# Reading a minibinder interface, mutation by mutation

The target is an RNA 2',3'-cyclic phosphodiesterase from Desulfurobacteriaceae: MRKRLFVGSFVQIPQEEVKKVRSTIESLKVEGKWVELHNLHFTYRFIGEVEEEKVPQIVQMLRGRLKGVESFPVKFTGLGTFTSNGLPRVLWIGVESQGVYTVKERVDQALMPFGLPPEREFKPHVTLLRIKKLRRRGKLDELVMKMKNHVFLERTEVSVALIESKLTPQGPIYSVVEEFKLG

The starting design is a 67-residue minibinder: NKKLEKEMEIYVDQVSNPDSLAEYKDLVLVFLRENKGYDKKELVKVIKKYAPEITDKELEELIKKVQ

Computed backbone of the complex, before any changes:
């Protein structure tokens, strides 16, 4: 039996902030699949499918490498997009923090014994919308620029989670496999 | 095949970073594993349509992993 895993943190962006962005985006005739509020998160490391019997070892390595990492401030700020073939595909909220890079380094180190070499790039973000149709790209770009410095949420990160992602026809179901408290 | 196309589209919708080849490869691997009963040519056609980010060489490697 296999589990599809990633290391990340759920983010409770205020509903009012998400509704405001969604209303504006939909007025621009942008079509896509919005991430449900309870599923909003950012990812330190995508792991993928692993054999279930290896999960306890992954937990042990993550716990060991994250031991002694202090809690740290994070701002969830700004809008951005990822593009593919010249077209915006993902609309996201930015993650502004120095502490996330410390966690990222420790997580990558923990996962090396499992055939997962450290990643070269790390662009932390909270996905809001997976874009399907975009008719007015200039208007989307204007909104992104306008909200470049908008703060959606500010908090102290106190934990890191190992999360299972189950793929379903109705979208992903996320469940916490293990939570690692920070100091 | 409409069932396969719908399934692959749902999988690709889970990608958070379109520059992440690892995410695409994982989803293609899951798709191949879950649909072993279908003709490989049909699976390849669907994968190329919905995950063109995967090269032919990479797809060949993923198919071998499932076998």

The site is mostly strands, mixing positive side chains (R4, R130, K132) with nonpolar ones (F46, F82, L167). The binder meets it with two helices and their connecting loop. Every structure and change in binding here comes from computation, not experiment. Each round mutates the running best, initially the starting design.

## Round 1

Would E9->K/S16->V hurt how this binder sticks to the target?

Result: No, likely no real effect is expected, so the starting design stays.

Helix 1 loses its salt bridge to target K132. In the loop, valine trades a backbone hydrogen bond to target H125 for packing against F6 and H41, while binder E23 gains a salt bridge to target R4. These changes may cancel.

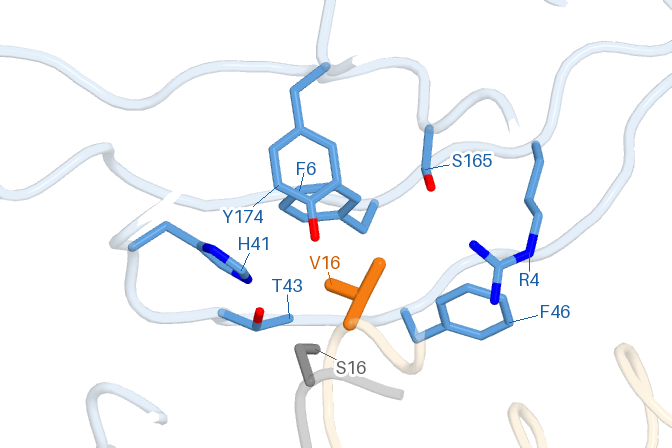
S16->V near target F6 and H41, with the old binder laid onto the new pose (old side chain gray, new orange, target residues blue). The close-ups each come from a single predicted structure, whose polar contacts are dashed; a bond that most other predictions lack is treated as absent in the text.

## Round 2

What happens to affinity when V15->A/V30->R is introduced?

Result: Predicted affinity rises sharply, making this the running best.

On helix 2, arginine turns simple packing against target E49 into a salt bridge and reaches L167, despite the positive R4 nearby. Binder A15 keeps the backbone hydrogen bond to target R130, V12 adds another, and S16 shifts its backbone bond from target H125 to H41. Charge pairing and a better-seated loop could both contribute.

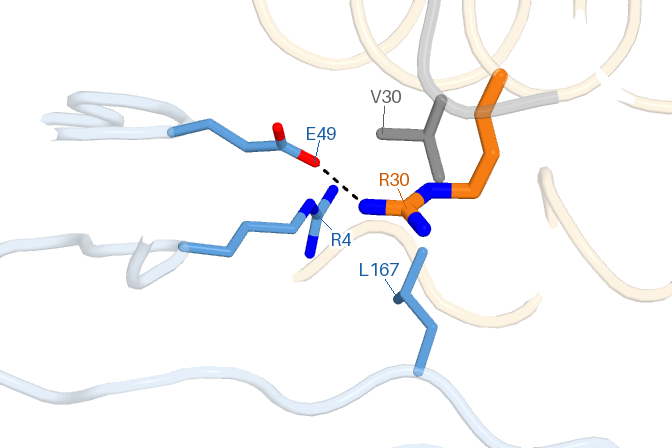
V30->R beside target R4, E49 and L167.

## Round 3

What consequence does E23->F/E53->L have for binding?

Result: Predicted binding becomes much weaker, and both mutations are dropped.

Binder E23 on helix 2 pairs with target R4 and rests against F46, while loop residue E53 hydrogen-bonds to target S84. Nonpolar replacements cannot supply those polar interactions, a plausible reason the variant has no reliable pose.

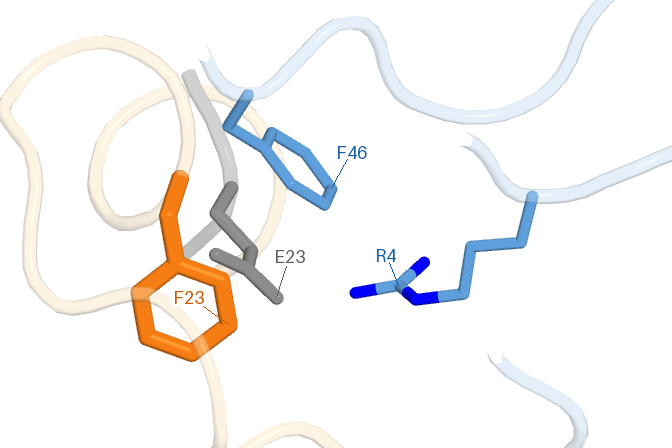
E23->F beside target R4 and F46.

## Round 4

Does Q14->I/S16->D/P18->D weaken the interaction?

Result: Yes, it is predicted to weaken it greatly. The running best stands.

Binder Q14 hydrogen-bonds to the backbone of target T168, which isoleucine's side chain cannot do. Binder S16 lies against target F6 and Y174, and P18 against target V90, probably poor surroundings for charges. The variant's own placement is uncertain.

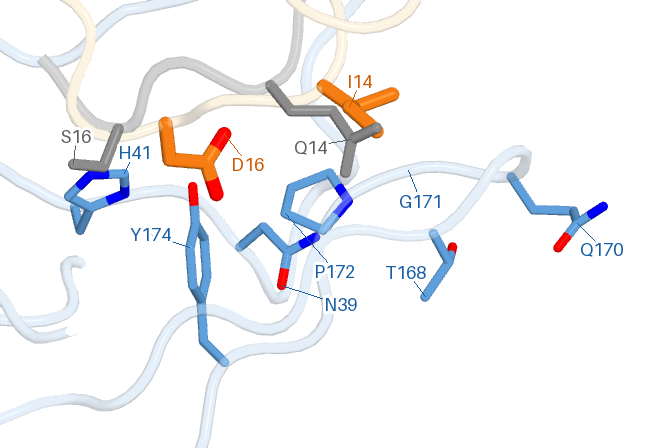
S16->D and Q14->I laid onto the earlier pose, near target H41, T168 and Y174.

## Round 5

Claim: the D13->Y/S16->F/P18->V variant and the running best bind about equally. True or false?

Result: False; the variant is predicted to bind far worse and is set aside.

Tyrosine gives up binder D13's salt bridge to target K132. Phenylalanine moves to target R4 and L167, losing serine's backbone bonds to H41 and T43. The pose shifts, pulling binder Q14 off target L167 and T168. New hydrogen bonds elsewhere apparently cannot compensate.

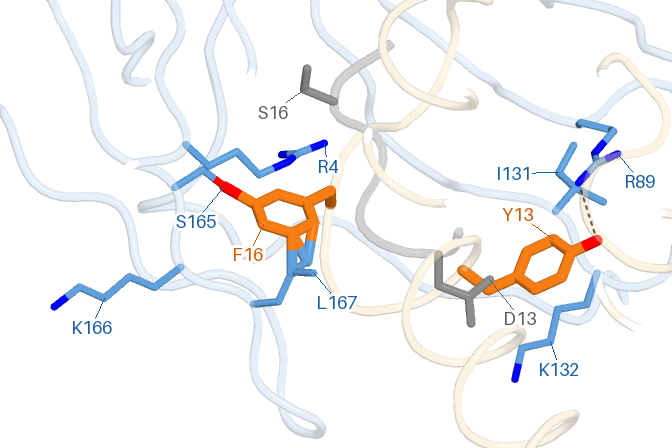
S16->F and D13->Y near target R4, R89, K132 and L167, with the old binder laid onto the new pose.

## Round 6

Is S20->V/E23->V/D26->E worse at binding than the running best?

Result: Yes, it is modelled as much worse and is not kept.

Binder S20 only grazes target F46, but E23 and D26 both touch that ring and pair with target R4. Removing one acid and lengthening the other may spoil this arrangement, though no dependable pose shows how.

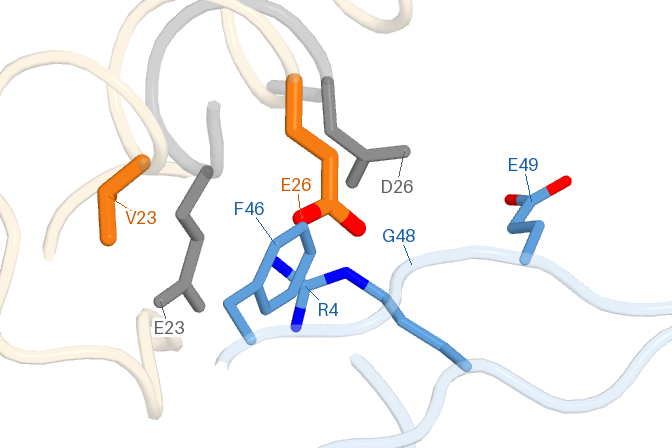
D26->E and E23->V laid onto the earlier pose, near target R4, F46 and E49.

## Round 7

Would N17->L/R30->M/E53->T hurt how this binder sticks?

Result: Yes, it's predicted to hurt badly, so nothing carries forward.

Methionine still packs against target E49 and L167 but forms no salt bridge, and threonine loses the hydrogen bond to target S84. Loop position 17 leaves target T43 for F82 and H125, while binder V12 loses its backbone bond to target R130. The new packing seems a poor exchange.

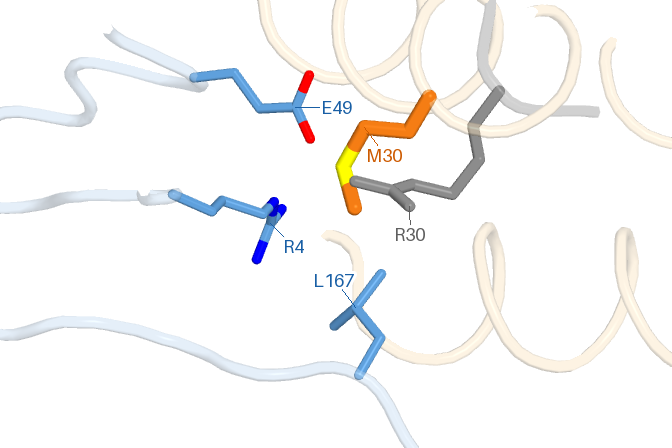
R30->M beside target R4, E49 and L167.

## Round 8

What happens to affinity with E23->K/R30->L?

Result: Computed affinity falls steeply, and the pair is discarded.

The mutations remove the binder's charged partners for target R4 and E49 at these positions, and lysine may also repel R4. With no trustworthy pose, the blame cannot be divided.

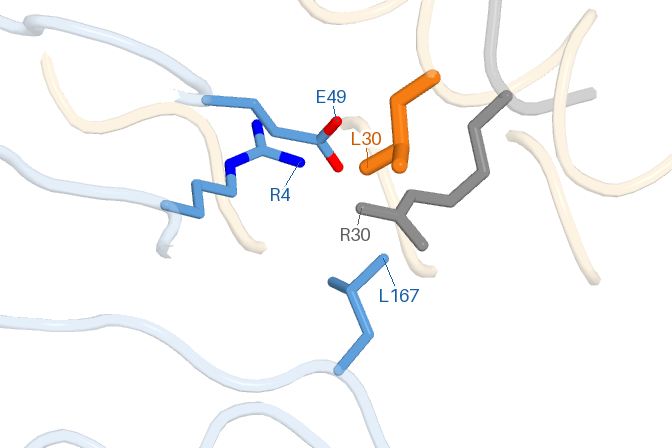
R30->L beside target R4, E49 and L167.

## Round 9

What consequence does R30->I/Y38->L/P52->E have for binding?

Result: Predicted binding becomes stronger, and all three mutations enter the running best.

Where binder P52 simply touched target N85, glutamate hydrogen-bonds to S84 and N85 and forms a salt bridge with R89. Isoleucine loses the bridge to target E49, and binder position 38 makes no steady contact either way. E52 is the likeliest source of the gain, though it is not tested alone.

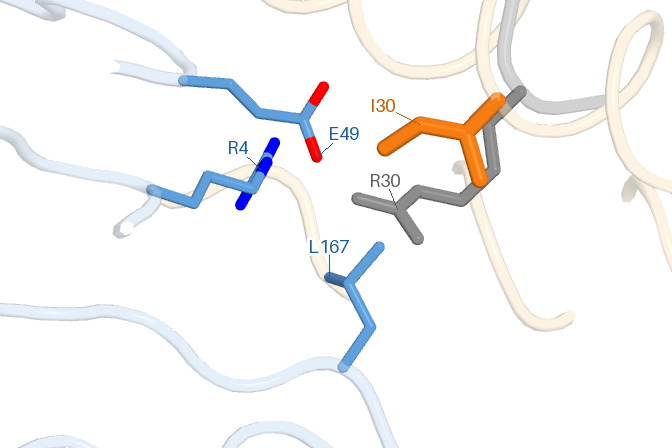
R30->I beside target R4, E49 and L167.

## Round 10

Does D19->N/I30->R weaken the interaction?

Result: No, the modelled interaction tightens. This becomes the running best.

Arginine regains its salt bridge to target E49 and its packing against L167, while binder R33 loses its own bridge to E49. Loop position 19 touches target F82 before and after, so contacts leave its contribution unexplained.

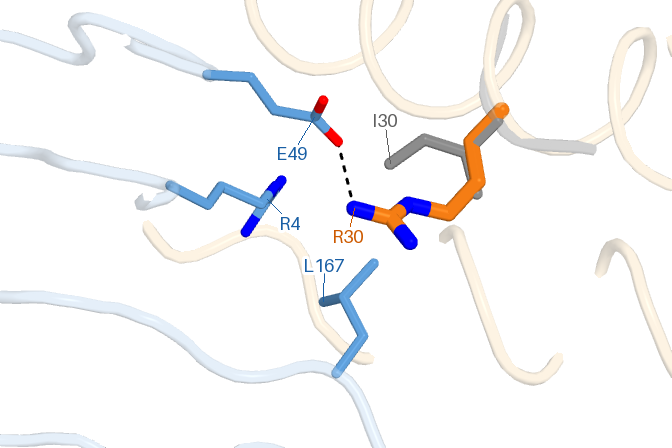
I30->R beside target R4, E49 and L167.

## Round 11

Claim: N19->F/S20->K/E23->Y binds about as well as the running best. True or false?

Result: False; predicted binding is far worse, and the running best holds.

Tyrosine cannot replace binder E23's salt bridge to target R4. The larger loop residues might also crowd target F82 and F46, but the variant cannot be placed with confidence.

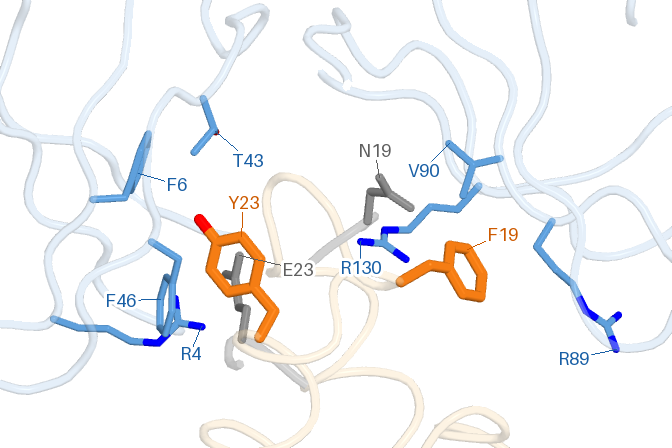
N19->F and E23->Y laid onto the earlier pose, near target R4, F46 and V90.

## Round 12

Is I10->H/Y24->Q worse at binding than the running best?

Result: Yes, it is predicted to be worse and is left behind.

On helix 1, histidine keeps the contact with target P169 and adds a hydrogen bond to the T168 backbone. On helix 2, the shorter glutamine loses tyrosine's hydrogen bond to target R130, which may outweigh that gain.

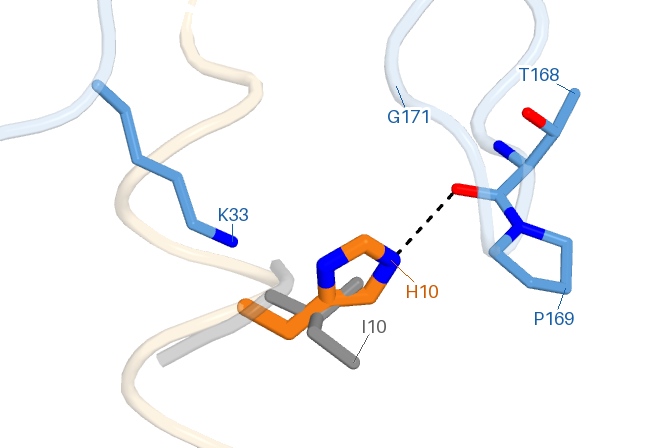
I10->H beside target K33, T168 and P169.

## Round 13

Would A15->V/S16->I/N19->G hurt how this binder sticks?

Result: Yes, it's expected to hurt a great deal. None is kept.

Isoleucine finds packing against target F46 and S165 but loses the backbone bond to T43. Valine loses the one to target R130, and glycine only brushes F82. Binder V15 made that R130 bond in the starting design, so the combination may be what unsettles the loop.

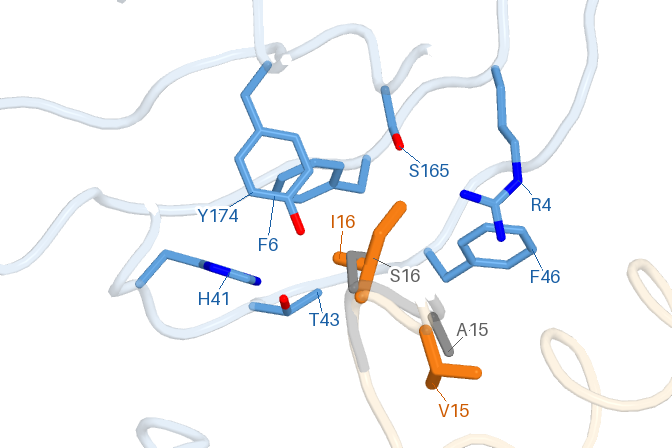
S16->I and A15->V near target F6, H41, T43 and F46.

## Round 14

What happens to affinity when Q14->M/D26->E/R30->N is introduced?

Result: Predicted affinity drops sharply, leaving the running best unchanged.

No convincing pose emerges. Plausibly, methionine forfeits glutamine's hydrogen bond to target T168, the longer acid fits less well beside target R4, and neutral asparagine cannot form a salt bridge with target E49.

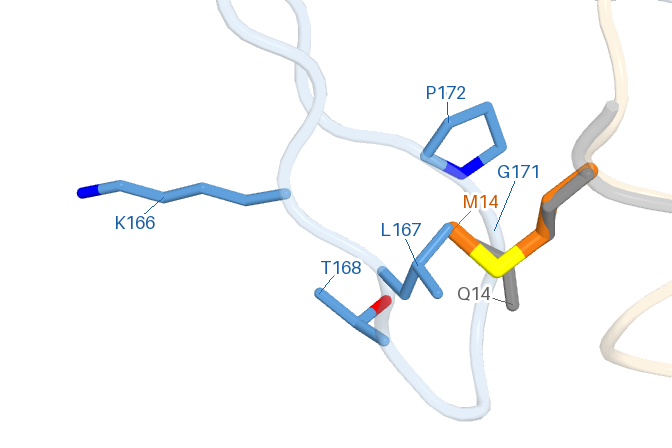
Q14->M laid onto the earlier pose, near target L167, T168 and P172.

## Round 15

What consequence does E9->K/D13->A/N17->R have for binding?

Result: Binding is computed to be much weaker, so the set is dropped.

Helix 1 loses the acids that pair with target K132, and a long arginine replaces the asparagine against target T43. E9->K was tolerated in round 1 with D13 present, which points toward the other mutations or the combination. The new pose is too uncertain to tell.

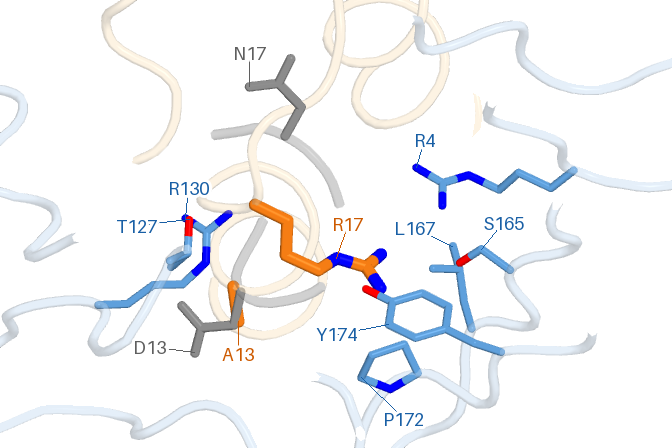
N17->R and D13->A laid onto the earlier pose, near target R4, R130 and Y174.

## Round 16

Does E23->D/D26->V weaken the interaction?

Result: Yes, the predicted interaction weakens severely. The running best stays.

Valine removes an acidic partner of target R4, and aspartate keeps its charge but has less reach. That may undo helix 2's hold on target R4 and F46, although the variant's placement is unresolved.

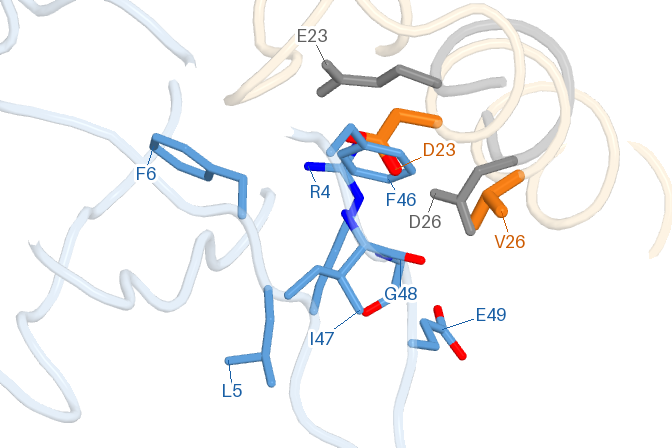
D26->V and E23->D laid onto the earlier pose, near target R4, F46 and E49.

## What this target wants

The best design overall comes from round 10 and is predicted to bind far better than the start, with a confidently modelled interface. It carries V15->A/D19->N/V30->R/Y38->L/P52->E: NKKLEKEMEIYVDQASNPNSLAEYKDLVLRFLRENKGLDKKELVKVIKKYAEEITDKELEELIKKVQ

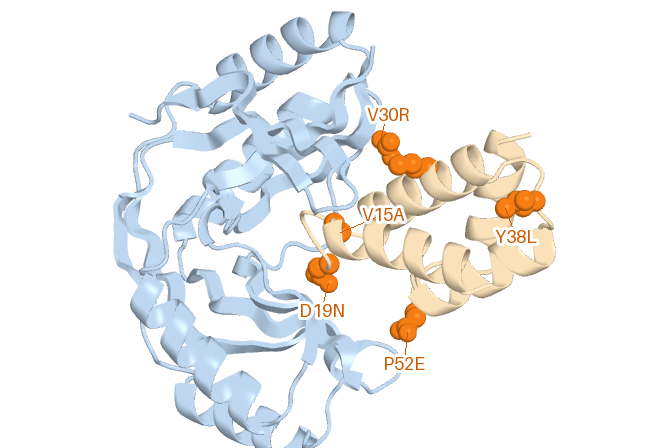
The final complex, with the target pale blue, the binder pale orange and side chains that differ from the start as orange spheres.

Because mutations came in groups, preferences at single positions are inferences. On binder helix 1, the predictions favor an acid at 13 for target K132 and glutamine at 14 for the target's T168 backbone. In the loop, they favor compact A15 and S16, whose backbones bond to target R130, H41 and T43.

On helix 2, they favor E23 and D26 against target R4 and F46, Y24 reaching target R130, and R30 pairing with target E49, though isoleucine at 30 can be tolerated. Farther along, binder E52 and E53 suit the polar patch of target S84, N85 and R89.

The predictions argue against removing or resizing the acids at binder positions 23 and 26, placing a charge or anything bulkier than valine at 16, and trading well-placed polar bonds for extra nonpolar packing.